Q: The target is a sigma factor from Actinomycetes, possibly just one domain of it, and the binder is a nanobody, numbered sequentially along its chain.

Target: MAGSLQRPSEVRGGDSAAIRDESSRSLTDSDWQTHRAAVYGVAYRILGTVTEAEDVTQEVWLRVATVDISAVRDLRAWLVTLSARTSYN

Starting nanobody: QVQLQESGGGLVQAGGSLRLSCAASGNTFSNLVIGWYRQAPGKEREFVAGIRGSRTVYADSVKGRFTISRDNAKNTVYLQMNSLKPEDTAVYYCAARDESTQRLYWGQGTQVTVSS

Predicted starting complex, target first:
């Protein structure tokens, strides 16, 4: 399931300035694969150990797996921010 | 491939308790990061609790009331739910991520209904 790009909304007549479909979407496996190294890297830079960075990485994933990301403009930046916040806890 | 089966849902009065079980089969259980999620009618599926090894995490709305635990001999994760509220009414889903492949697997869900 693609979580970041969506098809144009159903636009009757083709001349509406309608915004794309507002249906909710969640982080896909592909999204996570793309960004997990950045989540880990931030956690490692703050915490300094592999074990702690791995724990933070999976905690971030657990918390975000079903979050509606349709309004997230920069998925990488959002995930990195969460990683940093979780790490500084 | 991982298969997950939830059980233990049902009807309970407010203030009561239930224990949910998530039995995992397929991959090595020790590779799994397991979480519980829930979805109430008309709402988004939301995180409840998760476990990796001995580390546990909880959503703020359930801290102090719910406890996640694991039994490696039975390849099962439990969610002990105490002091239940009508707001806890939802379908509860078990999810697992295999740390070696990063794939996410879902169970079919079990209904929990808390009556006032």
């Amino acid at each position: 399931m693609a979580g970041s790009l969506q098809r144009p909304s159903e636009v009757r007549g083709g001349d509406s300035a309608a915004i794309r479909d507002e249906s909710s979407r969640s982080l896909t496996d592909s999204d996570w694969q793309t960004h997990r190294a950045a989540v880990y890297g931030v956690a490692y830079r703050i915490l300094g150990t592999v074990t702690e960075a791995e724990d933070v990485t999976q905690e971030v994933w657990l918390r975000v797996a079903t979050v509606d990301i349709s309004a997230v403009r920069d998925l990488r930046a959002w995930l990195v921010t969460l990683s940093a916040r979780t790490s500084y806890n | 491939q991982v298969q997950l089966q939830e059980s233990g849902g049902g009807l309970v009065q407010a203030g009561g308790s239930l224990r949910l079980s998530c039995a995992a089969s397929g991959n090595t259980f020790s590779n799994l990061v397991i979480g519980w999620y829930r979805q109430a009618p008309g709402k988004e599926r939301e995180f409840v609790a998760g476990i990796r090894g001995s580390r546990t995490v909880y959503a703020d709305s359930v801290k102090g009331r719910f406890t996640i635990s694991r039994d490696n001999a039975k390849n099962t994760v439990y969610l002990q739910m105490n002091s239940l509220k009508p707001e806890d009414t939802a379908v509860y889903y078990c999810a697992a991520r295999d740390e070696s492949t990063q794939r996410l697997y879902w169970g079919q869900g079990t209904q929990v209904t808390v009556s006032s």

What is the site like?

A: It is mostly helical, with exposed hydrophobic residues (W32, W61, L62) among acidic ones (D29, E54, D55, E59) and the basic R36 and R63. The nanobody meets it with its CDR loops and its framework, whose Y37 and F47 lie against target L62. All structures and binding outcomes here are computed by a model, not measured in a lab.

Q: What does R55→S do in CDR2?

A: It ranks worse than the start. Binder R55 forms a salt bridge with target D55, whereas the serine variant cannot be placed reliably on the target. Serine may be a poor fit here, but there is no trustworthy structure to show why. The start remains the working design.

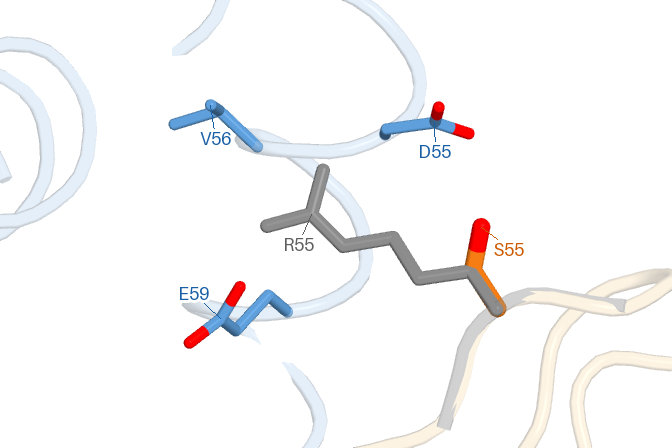
R55→S laid onto the earlier pose near target D55, V56 and E59, with the old side chain gray, the new one orange and target residues blue. The close-ups each come from a single predicted structure, whose polar contacts are dashed; a bond that most other predictions lack is treated as absent in the text.

Q: And I34→T, in CDR1?

A: This is a poorer predicted binder and is dropped. Either side chain only grazes target L62, so the contacts offer no explanation. This position usually points into a nanobody's core, where a polar threonine might support the loop less well.

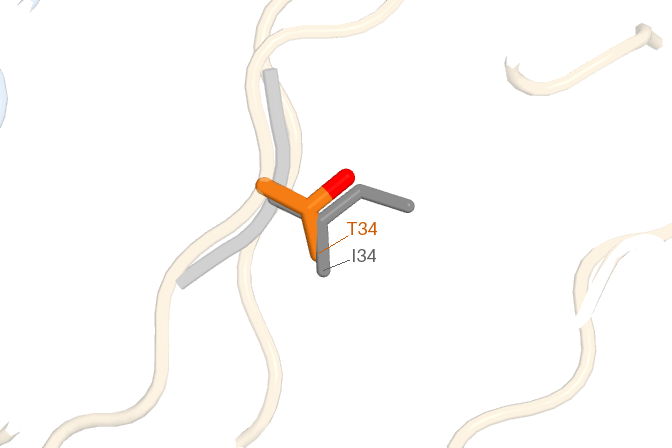
I34→T, with no target residue close enough to be drawn.

Q: How does R103→G fare in CDR3?

A: It ranks better and becomes the working design. The arginine only brushes target D29, and glycine makes no lasting contact, but binder E99 now rests against target Q58. The benefit may be indirect, with a more flexible loop settling differently.

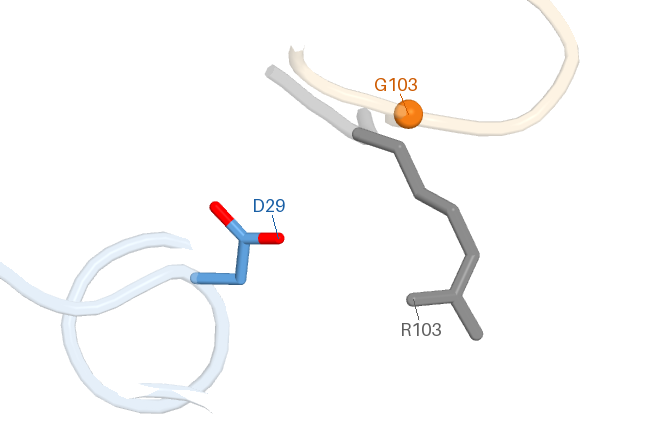
R103→G beside target D29.

Q: What about R55→S on this new background?

A: It ranks far worse and is discarded. Here R55 lies against target D55 without a salt bridge, and serine makes a hydrogen bond to that same residue. This modest exchange does not account for so large a drop.

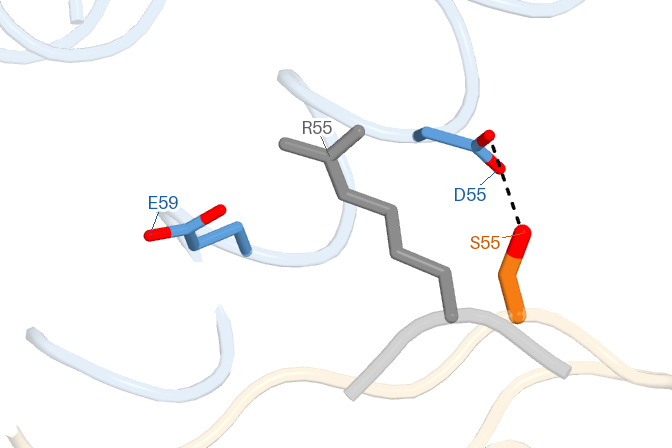
R55→S near target D55 and E59.

Q: What happens with R97→Y in CDR3?

A: The result is a far poorer predicted binder, so R97 stays. Arginine lies against target W32 and W61 and forms a salt bridge with D29. With tyrosine, no dependable binding arrangement emerges. A rigid ring may be hard to accommodate beside the tryptophans.

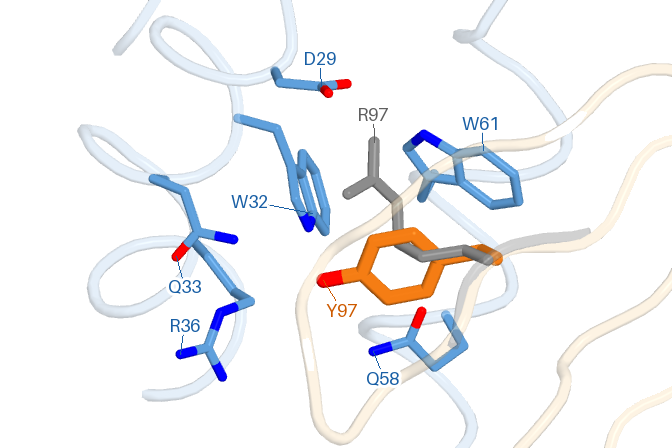
R97→Y laid onto the earlier pose, with target D29, W32, Q33, R36, Q58 and W61.

Q: And R97→M?

A: This also ranks far worse and is set aside. Methionine is flexible and hydrophobic, and would seem a reasonable partner for target W32 and W61, yet the model finds no convincing placement. Ring bulk cannot be the cause this time, and the reason remains unclear.

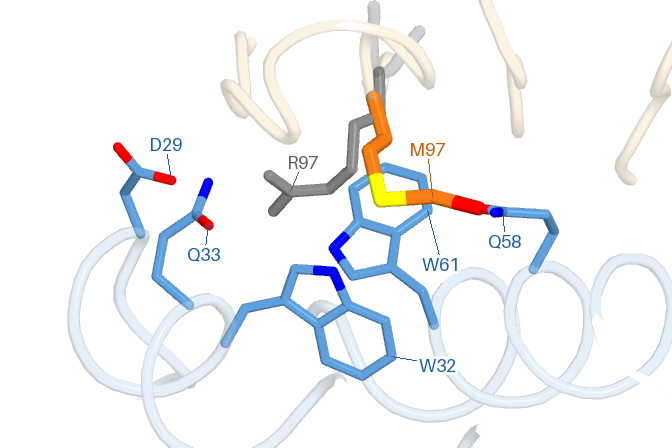
R97→M among target D29, W32, Q33, Q58 and W61.

Q: What does V57→W do in CDR2?

A: It ranks far better and is carried forward. Valine touches only target E59. Tryptophan spreads across D55, E59 and L62 and hydrogen-bonds to E59. It probably suits this mixed surface because its broad ring can cover the leucine while its NH serves an acidic neighbor.

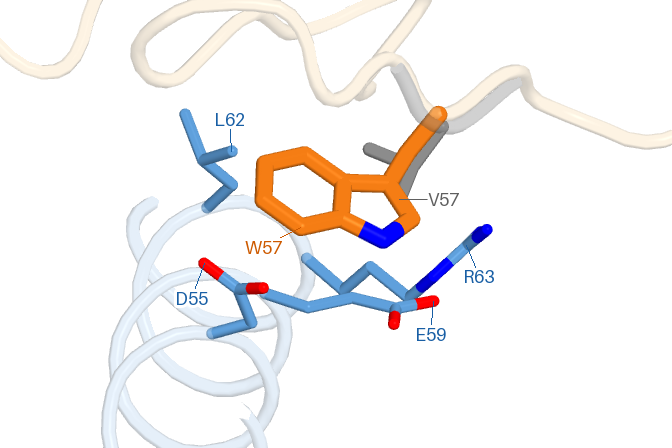
V57→W with target D55, E59, L62 and R63.

Q: How about V33→A + I51→V + Y58→S, across CDR1 and CDR2?

A: Together they make a far poorer predicted binder, and none is kept. Binder A33 still touches target L62 but no longer Q58, V51 loses isoleucine's faint contact with L62, and binder S58 retains the backbone hydrogen bond to R63. Elsewhere, binder Y37, R52 and W57 lose contact with target A65, E54 and D55, respectively. Every side chain shrinks, which may loosen the interface, though no single substitution can be blamed.

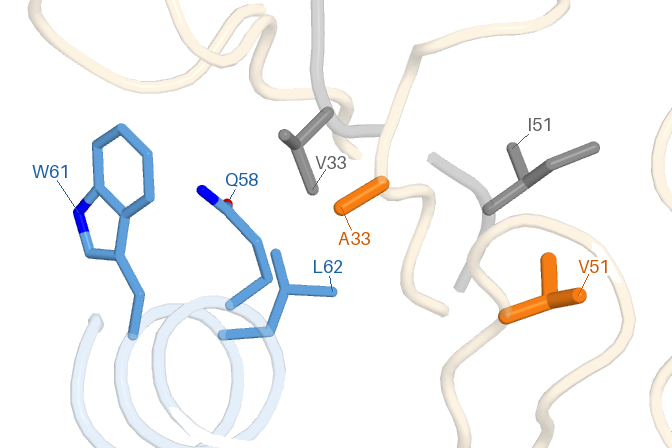
V33→A and I51→V near target Q58, W61 and L62.

Q: And I51→E + W57→F + R97→E?

A: This set ranks far worse, leaving the working design unchanged. The complex is too uncertain to read contacts from. Phenylalanine lacks the NH that tryptophan offers target E59, E97 would face D29 with a like charge, and E51 puts a charge at a usually buried position. Any of these could contribute.

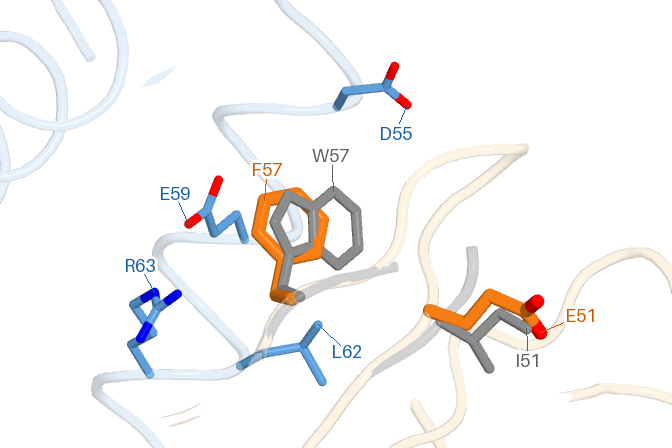
W57→F and I51→E laid onto the earlier pose, with target D55, E59, L62 and R63.

Q: What comes of Q102→D + G103→R + L104→S in CDR3?

A: The combination is a better predicted binder and becomes the working design. Like glutamine, D102 lies against target Q33 and R36, but it adds a salt bridge with R36, and its hydrogen bond to Q33 comes from the backbone. Where leucine merely rests on target D29, S104 hydrogen-bonds to it through side chain and backbone, while still touching W61. The restored R103 only skims D29. Better polar pairing is a plausible reason, but the credit belongs to the group.

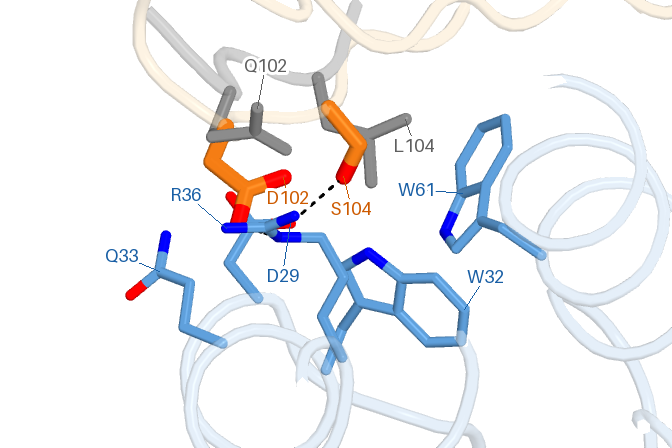
Q102→D and L104→S with target D29, W32, Q33, R36 and W61.

Q: What about W57→V + R103→E + S104→R?

A: The variant ranks far worse and is not adopted. It has no credible modelled position on the target. It gives up the tryptophan that helps on its own in an earlier round, brings a negative charge near target D29, and replaces the small serine with a long side chain. Their shares cannot be separated.

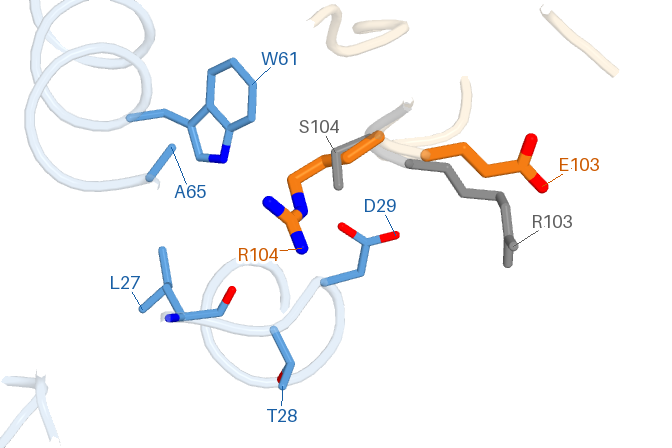
S104→R and R103→E laid onto the earlier pose, with target L27, T28, D29, W61 and A65.

Q: How does G35→N do, at the end of CDR1?

A: It is a far poorer predicted binder, so glycine stays. Glycine hardly reaches target L62, while asparagine presses against it and the nanobody shifts. Binder V33 leaves L62, R52 stops resting on E54, and W57 loses its hydrogen bond to E59. W57 and R97 gain contact with target Q58, but R97 also nears the like-charged R36. The space over L62 seems to have little room for a polar side chain.

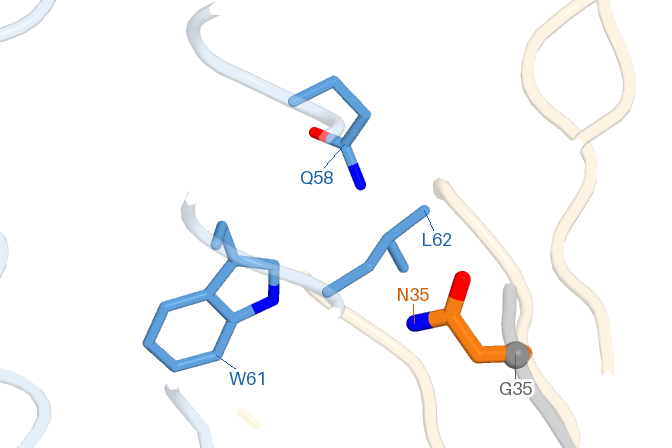
G35→N with the old binder laid onto the new pose, near target Q58, W61 and L62.

Q: And R97→L?

A: It ranks about the same, and the working design keeps arginine. Leucine preserves the contact with target W32 and W61 without the salt bridge to D29. Binder D102 picks up W32 and loses its backbone bond to Q33. Positive charge therefore looks dispensable here, and covering the tryptophans may matter more. That leaves methionine's result unexplained, though it comes from an earlier background.

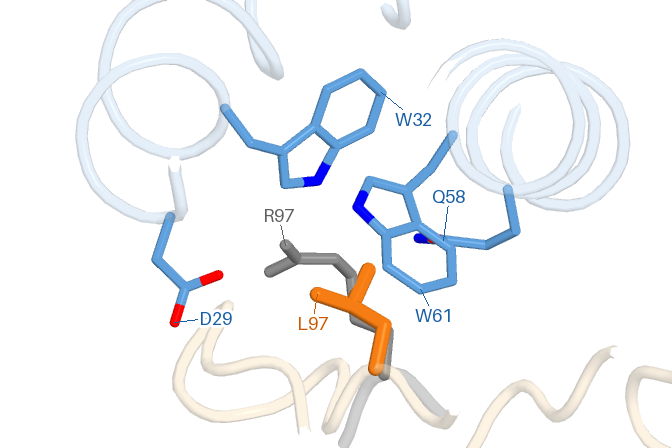
R97→L with target D29, W32, Q58 and W61.

Q: What does R52→G do in CDR2?

A: The ranking hardly moves, and the substitution is not kept. Arginine's salt bridges with target E54 and D55 vanish, and glycine only grazes Q58. Binder W57 and E99 make new contacts with Q58, while in CDR3 the R97–D29, D102–Q33 and S104–W61 links to the target lapse. The salt bridges may be worth less than they appear, or the new contacts may compensate.

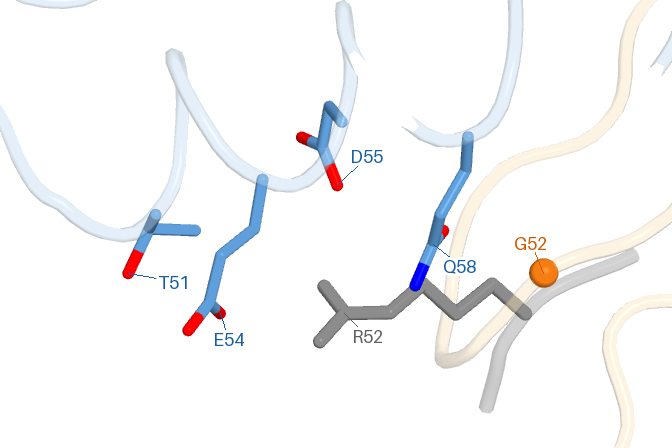
R52→G near target T51, E54, D55 and Q58.

Q: How about R55→T?

A: Predicted binding is essentially unchanged, so R55 remains. In this design arginine scarcely reaches target D55, whereas threonine sits against it and forms a hydrogen bond. Serine makes that bond too, yet ranks far worse on an earlier background. Threonine's methyl group or the changed surroundings could matter, but the contacts do not settle it.

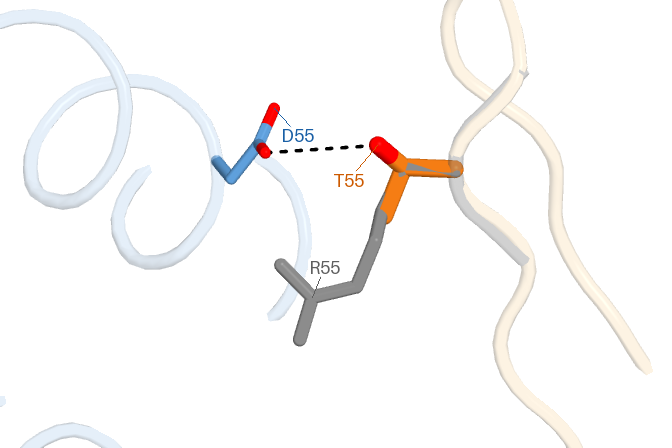
R55→T beside target D55.

Q: And R52→Y?

A: It ranks about level with the working design, which stays as it is. Tyrosine keeps the contact with target Q58 but gives up E54 and D55. Binder V33 gains target W61, W57 gains Q58, and R97 approaches R36, while the same CDR3 links lapse as with glycine. Position 52 appears tolerant of very different side chains.

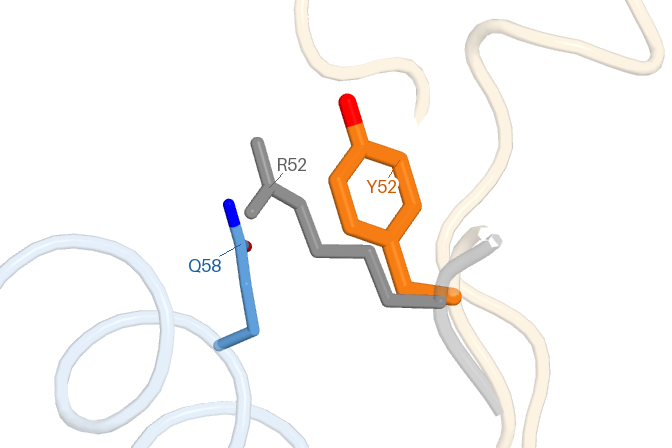
R52→Y with the old binder laid onto the new pose, beside target Q58.

Q: Which design is best overall?

A: The one carrying V57→W + Q102→D + L104→S, with position 103 back at its original arginine. It ranks far better than the start, and its interface is modelled with confidence.

Final nanobody: QVQLQESGGGLVQAGGSLRLSCAASGNTFSNLVIGWYRQAPGKEREFVAGIRGSRTWYADSVKGRFTISRDNAKNTVYLQMNSLKPEDTAVYYCAARDESTDRSYWGQGTQVTVSS

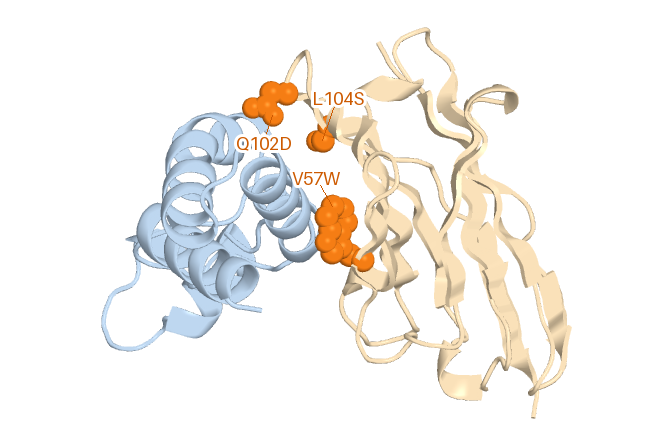
The final complex, with the target pale blue, the binder pale orange and side chains that differ from the start as orange spheres.

Q: What does this target want from a binder?

A: The predictions favor close, largely hydrophobic cover around target L62, supplied by binder V33, Y37 and F47, with glycine at 35 leaving room. The clearest gain is tryptophan at 57, which reaches L62 and hydrogen-bonds to E59. Binder Y37, R45 and W106 lie against target T66, and Y58 bonds through its backbone to R63, although these contacts are not tested individually.

In CDR3, the predictions favor arginine at 97 against target W32 and W61, with leucine comparable. An acidic residue at 102 facing R36 and a small hydrogen-bonding one at 104 facing D29 are favored as part of a combined change. Although the site is acidic, positive charge looks optional at binder 52, 55 and 97, each taken singly.

The predictions argue against threonine at binder 34, asparagine at 35, serine at 55, tyrosine or methionine at 97, and shrinking 33, 51 and 58 together. Glutamates at 51, 97 and 103 also warrant caution, though they appear only alongside the loss of W57.